Mutations in a minibinder against a cnidarian 5-formyltetrahydrofolate cyclo-ligase

The target was 5-formyltetrahydrofolate cyclo-ligase from Cnidaria.

Target sequence: MSATRSLQSAKQALRKDLKARLRKMTKEERINQSKTIFEKLTSTEVFKKSRTLSLYLSMSSEVHTNDILMHCFDTGKKCYIPHYTEDYMKMVFIKDKADYDSLPLTAWNIKQPADDDDQRLDIMDKGNLDLIIVPGLGFTRSGLRLGRGKGYYDNYFRKYEEKFGQKPYLIGLAYSCQMVEDLPADQFDIPLDQVLFP

Starting binder sequence: SEAEFQEALQDANGLLAELGMQLLDQGLREEARRQVPPFNPLIARAQRAGPRERVRMLREISRQIREALEPAYRAEQ

The two are predicted to dock like this:
């Protein structure tokens, strides 16, 4: 067994623990903490100044992003959302609330454009991404992040930096139970610039 | 109220996405394809119900999704 396999075993154990912590959260706790995090995010200078950003569409276990998305539409920010196809992720433009409401659901109940909708702007064609709002299972105050283990975001950050020579500002959103003292990390794990929590 | 309806709808949809993703994390693609889509017509039917009934129906759907999630979490153990 290599050191890499030992690292992955540590990550998997921590993912199980973090998922268990998230399952114990009440609906009220999720709503209240998401509201606090929304207020913190919209008060940051980096978010206020960002004109083009990427925002994940939250699942039950994640900090809620619907109010952030609506805020972006209301204030004229250009918002991109994840589009998952097979083994990779891209970020595609969503014009406004009506466009968002019209999105189909995948077999996994994820809102995203149909796979044959090839008219949407892809941020990799333009490279003007100021900010990525990043999901995860666990976070440290120093910006370490533990994801679900598919590597979509770390690969995306690397691909973006390789193509454009710069990295967007990276903000993670965390419930209090997702904050940990330390996380196992290697050279392929890209640290976040900031983590917002209650 | 309208606020209660939107909250219940978001909760059901968020839980359903969580079920799908949890099963996919475990490599159970066929299980996800079997378990997730049947909830969509139930959610759609609830949305067409009367104001008080639609909230009750969505909360029941959320409870059923949580019941489906519990074995998936246990299996990852």
């Amino acid at each position: 067994m290599s050191a890499t396999r030992s690292l992955q075993s540590a990550k998997q154990a921590l993912r199980k623990d973090l998922k268990a912590r998230l399952r114990k959260m009440t609906k009220e706790e999720r709503i209240n903490q998401s509201k606090t995090i929304f207020e913190k995010l919209t008060s940051t200078e980096v978010f206020k100044k960002s004109r083009t950003l990427s925002l994940y569409l939250s699942m039950s276990s994640e900090v809620h992003t619907n109010d952030i998305l609506m805020h972006c539409f209301d204030t004229g920010k250009k918002c991109y959302i994840p589009h998952y196809t097979e083994d990779y992720m891209k970020m595609v433009f969503i014009k406004d609330k009506a466009d968002y409401d019209s999105l189909p659901l995948t077999a996994w109940n994820i809102k995203q454009p149909a796979d044959d909708d090839d008219q949407r702007l892809d941020i990799m064609d333009k490279g003007n991404l100021d900010l990525i709002i990043v999901p995860g299972l666990g976070f440290t105050r120093s910006g370490l992040r533990l994801g679900r283990g598919k590597g979509y975001y770390d690969n995306y950050f690397r691909k973006y930096e390789e193509k454009f020579g710069q990295k967007p500002y990276l903000i993670g959103l965390a419930y209090s139970c997702q904050m940990v003292e330390d996380l196992p990390a290697d050279q392929f794990d890209i640290p976040l610039d900031q983590v917002l929590f209650p | 109220s309208e606020a209660e309806f939107q909250e219940a709808l978001q909760d059901a949809n968020g839980l359903l996405a969580e079920l799908g993703m949890q099963l996919l994390d475990q490599g159970l693609r066929e299980e996800a394809r079997r378990q997730v889509p049947p909830f969509n017509p139930l959610i759609a039917r609830a949305q067409r119900a009367g104001p008080r009934e639609r909230v009750r129906m969505l909360r029941e759907i959320s409870r059923q999704i949580r019941e489906a999630l519990e074995p998936a979490y246990r299996a990852e153990q």

Nothing was measured in a laboratory: the structures were predicted, and each effect was judged from the computed interface.

The first variant, E18R/Q22E/R33H, changed two positions in the binder's first helix and one in its second. The starting design had no reliable placement on the target, so the old residues had no assignable contacts. Predicted binding was weaker. The variant found no reliable placement either, and the starting design remained the current lead.

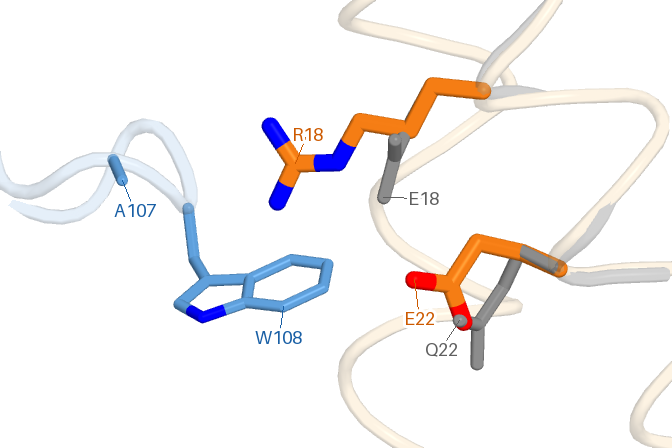
E18R/Q22E near target A107 and W108, with the old binder laid onto the new pose; in close-ups, old side chains are gray, new ones orange and target residues blue. Only one of the repeated predictions is pictured each time, with dashes for its possible hydrogen bonds; the text follows the consensus of the predictions, so the two can differ.

E18N/R29K removed a negative charge from the first helix and exchanged one basic residue for another in the second. Neither old residue had a known partner. The result was a predicted loss, with a binding mode too uncertain to explain it.

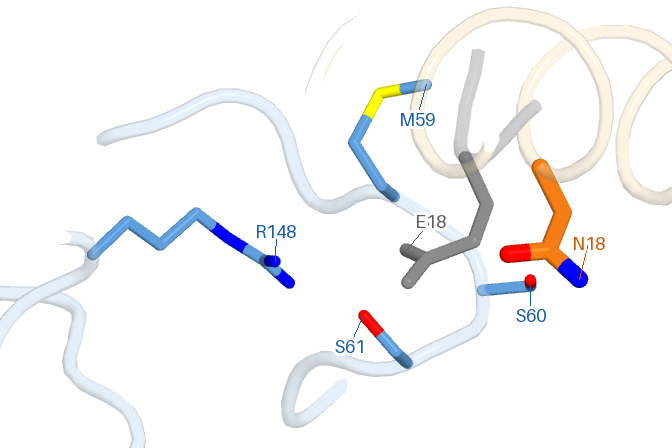
E18N with target M59, S60, S61 and R148.

L24V/N40Y shortened a hydrophobic side chain in the first helix and replaced a small amide with an aromatic ring in the second, again at positions without defined contacts. The pair weakened predicted binding. No dependable complex emerged, and the two effects could not be separated.

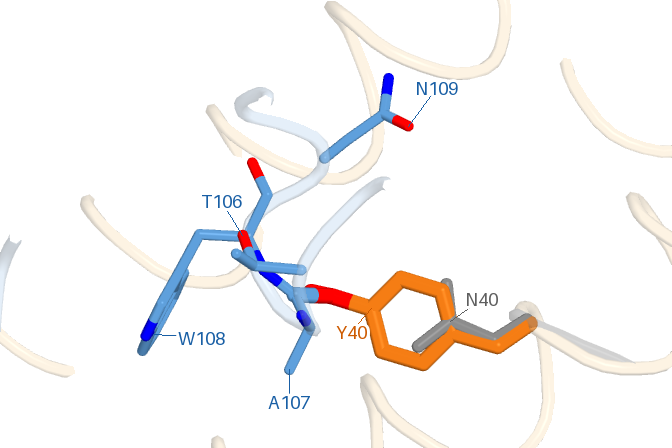
N40Y with target T106, A107, W108 and N109, the old binder laid onto the new pose.

R33L, on its own, replaced a second-helix arginine of unknown role with a branched hydrophobic residue. Binding was predicted to be weaker, and the binder still did not settle on a site.

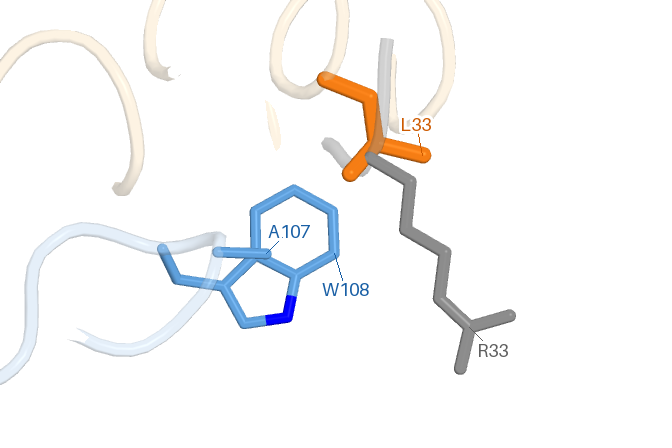
R33L with target A107 and W108.

E18Q/R29E/E76Y neutralized a charge in the first helix, reversed one in the second and put a tyrosine in the C-terminal tail. None of the old residues had an established partner. This was a predicted loss, with no trustworthy contacts to account for it.

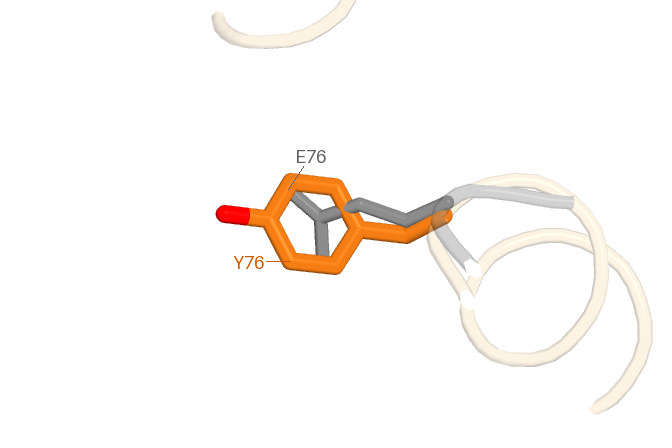
E76Y, with the old binder laid onto the new pose and no target residue close enough to draw.

R33M exchanged the unplaced second-helix arginine for a flexible, uncharged side chain. Predicted binding was essentially unchanged, and the placement stayed uncertain. Methionine fared better than leucine had, but the starting design was still the current lead.

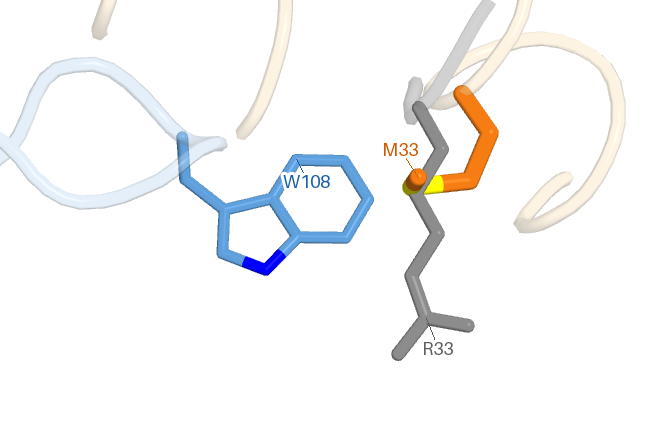
R33M beside target W108.

N40Q/R74E lengthened an amide side chain in the second helix and reversed a charge in the third. Neither N40 nor R74 had defined contacts. The predicted gain was large, and the variant became the current lead. The binder now had a defined position, in which Q40 hydrogen bonded to the backbone of target T106 and to target N109, while E74 made no lasting contact. Glutamine's extra methylene may have brought its amide within reach of that loop. R74E also made the binder more negative, which could suit a site rich in lysine and arginine. Neither mutation was tested alone, so the gain belonged to the pair.

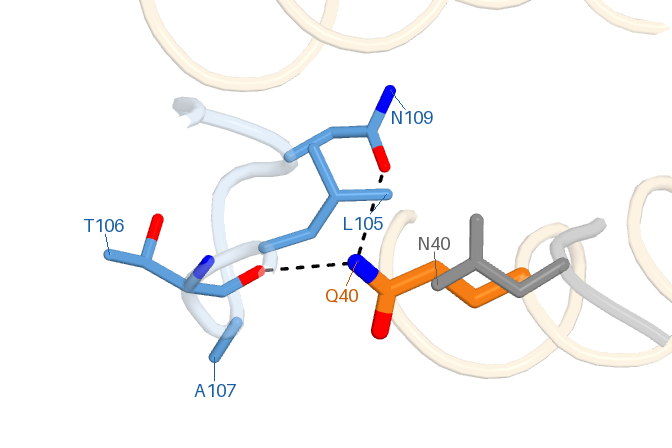
N40Q with target L105, T106, A107 and N109.

G20A added a methyl group in the first helix, where the glycine had no persistent contact with the target. Predicted binding stayed about level, and the mutation was not kept. A20 packed against target W108, but the backbone hydrogen bond between binder G14 and target S60 disappeared, as did the bond from binder E18 to the backbone of target S61. The new packing may have been offset by these losses.

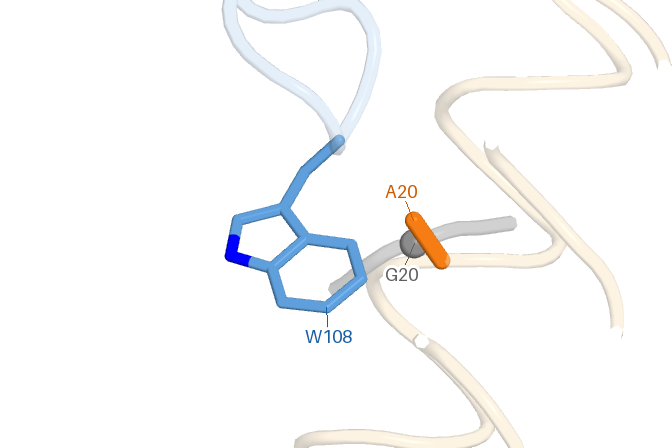
G20A beside target W108.

P71V replaced a third-helix proline that had no regular contact with the target. Predicted binding fell sharply, and the binder lost its defined placement. The contacts did not explain this. Proline constrains the backbone, so an indirect effect on the end of the helix was possible in this sequence.

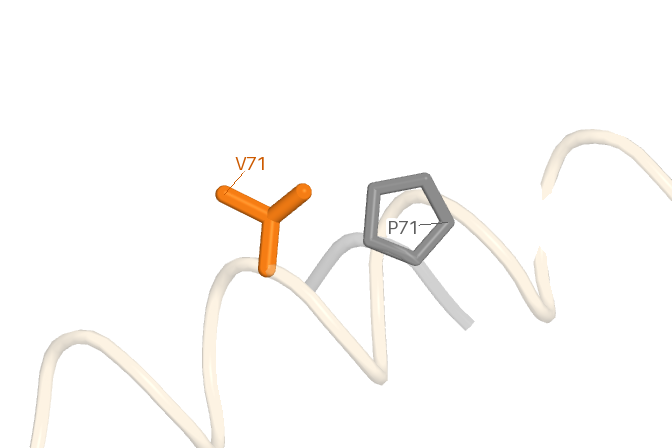
P71V, with no target residue close enough to draw.

G14V/L15P changed neighboring residues in the first helix. G14 had made a backbone-to-backbone hydrogen bond with target S60, and L15 had packed against the same serine. The variant showed a predicted loss. V14 packed on S60 but the backbone bond was gone, and P15 made no stable contact. Hydrogen bonds from binder E18 to the backbone of target S61 and from binder E76 to target Q12 also disappeared. Valine's bulk may have hindered the close approach that glycine allowed, and proline, which lacks a backbone NH, may have distorted the helix.

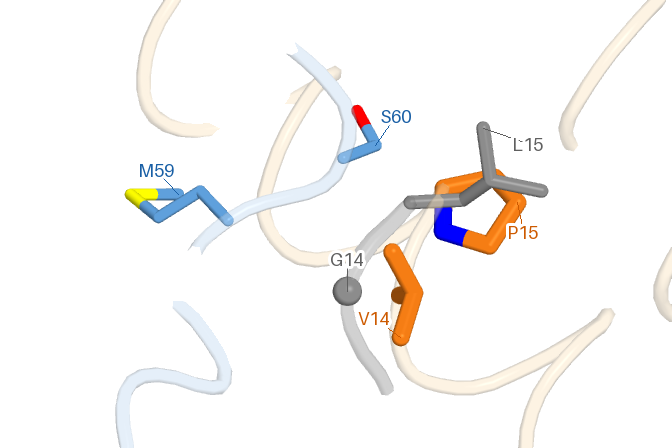
G14V/L15P with target M59 and S60.

E7A truncated a glutamate early in the first helix that had packed against target K27 and formed a salt bridge with it. Predicted binding was much weaker, and the complex could no longer be modelled with confidence. Alanine has neither the charge nor the reach to pair with that lysine. Because the mutation came alone, it was good evidence that the salt bridge helped anchor this end of the helix.

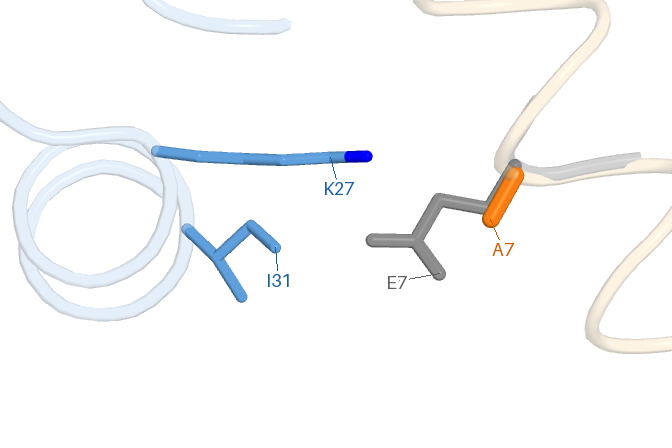
E7A with target K27 and I31, the variant laid onto the earlier design's pose.

Q10S/E70Q altered two residues at the margins of the interface. Q10, in the first helix, had grazed target S58, H64 and N66, while E70, in the third, had only brushed target R23. Predicted binding weakened. Neither replacement kept a consistent contact. Binder P37 gained packing on target A107, but binder G14 and L15 lost their contacts with target S60, and binder E18 lost its bond to the S61 backbone. A looser fit along that target loop was a plausible cause, as was the removal of a negative charge near R23.

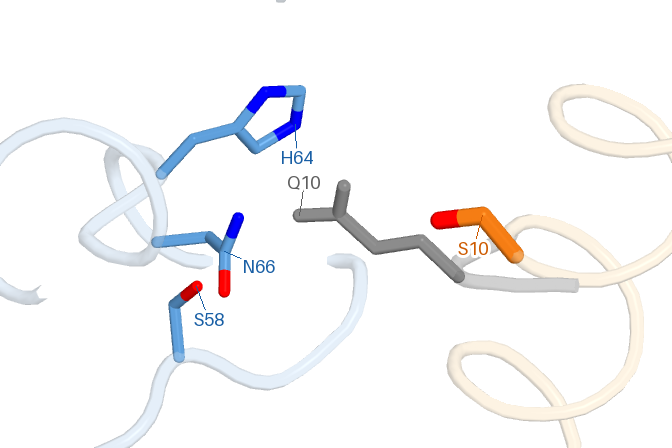
Q10S with target S58, H64 and N66.

E18K/P37I/Q77E changed the first helix, the second helix and the C-terminus. E18 had packed on target S60 and S61, hydrogen bonded to S61 through both that residue's backbone and its side chain, and formed a salt bridge with target R148. P37 had made only glancing contact with target A107, and Q77 with target K16. A large predicted loss followed, leaving no reliable binding mode. The charge reversal was the likeliest cause, since lysine cannot accept hydrogen bonds as a carboxylate does and would be repelled by R148. The three earlier variants that replaced E18 had also lost ground, although none of the four changed it alone.

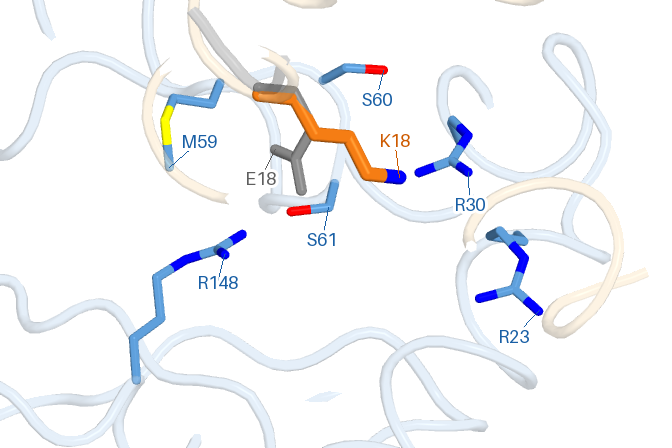
E18K with target R23, R30, M59, S60, S61 and R148, the variant laid onto the earlier design's pose.

R66E reversed the charge of a third-helix residue that had no sustained contact with the target. Predicted binding was stronger, and this variant took over as the current lead. E66 did not engage the target either, so direct contacts offered no explanation. A more negative binder may have been better matched at long range to the basic site, or the mutation may have steadied the binder's own fold.

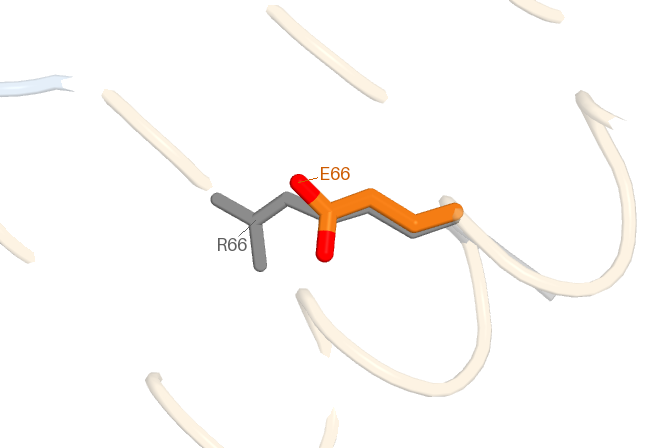
R66E, with no target residue close enough to draw.

N13T/A17T/D25R fell entirely within the first helix. N13 had hydrogen bonded to target N109 through its backbone and side chain, and A17 had packed on target M59 and N109. D25 had formed salt bridges with target K19 and R148 and packed against the latter. Predicted binding dropped steeply.

The binder shifted on the target. T13 hardly reached N109, and T17 took over hydrogen bonding to it. R25 formed a salt bridge with target E62, hydrogen bonded to target Y84 and packed on Y84 and Y152, but it also lay close to the like charge of R148. Binder E18 gained contacts with target M59 and S60 while losing its bond to the S61 backbone, binder M21 gained packing on Y84, and binder G14 and L15 lost their hold on S60. These new contacts evidently did not compensate. Putting arginine where aspartate had paired with basic residues probably contributed, though the threonines may have done so too.

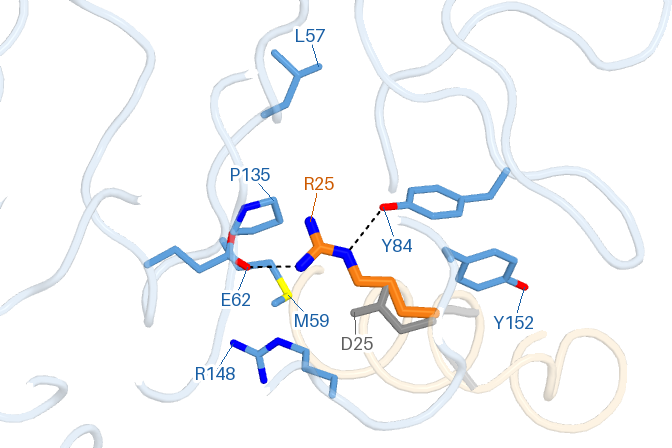
D25R with target M59, E62, Y84, R148 and Y152 among the residues drawn, the old binder laid onto the new pose.

G20A/R33W/P71V made one change in each helix. R33 had packed on target W108, whereas G20 and P71 had no lasting target contacts. The combination gave a predicted gain and became the current lead. A20 packed on W108, W33 packed on both A107 and W108, and V71 stayed clear of the target. Binder M21 traded packing on target R148 for packing on W108, while binder R29 lost its contact with W108.

A more complete nonpolar surface around the target tryptophan was the likely reason. W33's broad ring may have supplied packing that leucine and methionine could not, though those were tested in a binder without a settled position. No mutation could be credited individually. On the earlier lead, G20A alone had been neutral and P71V alone a large predicted loss, so their effects may have depended on the surrounding sequence.

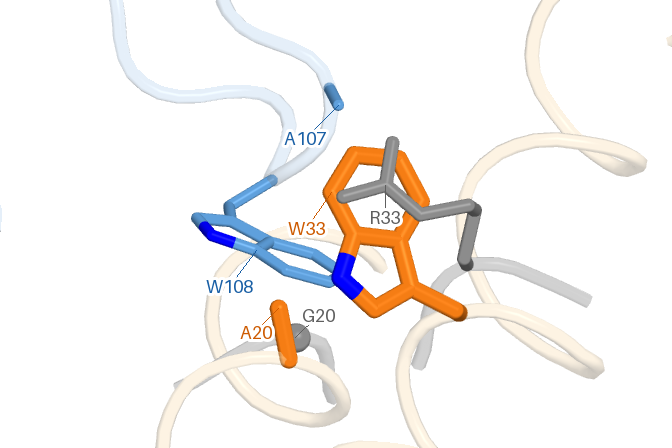
R33W and G20A with target A107 and W108.

That variant was the best design overall, carrying G20A/R33W/N40Q/R66E/P71V/R74E. Its interface was modelled with confidence, and its predicted binding was far stronger than that of the starting design.

Final binder sequence: SEAEFQEALQDANGLLAELAMQLLDQGLREEAWRQVPPFQPLIARAQRAGPRERVRMLREISRQIEEALEVAYEAEQ

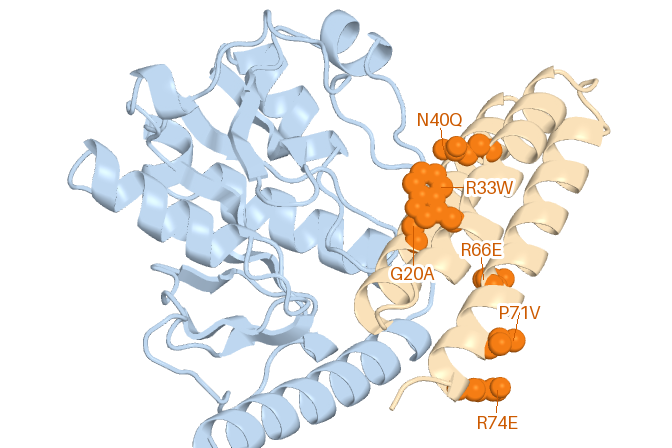
The final complex, with the target pale blue, the binder pale orange and side chains that differ from the start shown as orange spheres.

The predictions favored a binder that surrounds target W108 with nonpolar side chains, supplied here by A20, M21, L24, A32, W33 and V36, with M21 also reaching target M59 and I110. Beside that patch, they favored amides at binder positions 13 and 40 to hydrogen bond with target N109 and, from Q40, the T106 backbone. Binder L16 and A17 added packing on N109. At the target's serine loop, the favored arrangement was glycine at binder position 14, leucine at 15 against S60, and glutamate at 18 bonded to S61.

The basic side of the site was best matched by acidic residues. Binder E7 and D11 paired with target K27, D25 with K19 and R148, and E76 with K19. E76 also hydrogen bonded to target Q12 and K16, while binder Q22 bonded to K19 and Y73 packed on target R23. Glutamate was favored at binder position 66 even without direct contact, and was carried at 74. The predictions argued against removing the acid at position 7 and, with less certainty because the mutations came in groups, against positive charge at 18 or 25 and against a bulky residue at 14 combined with proline at 15. Valine at 71 was tolerated only alongside other changes, so the predictions gave no support for introducing it alone.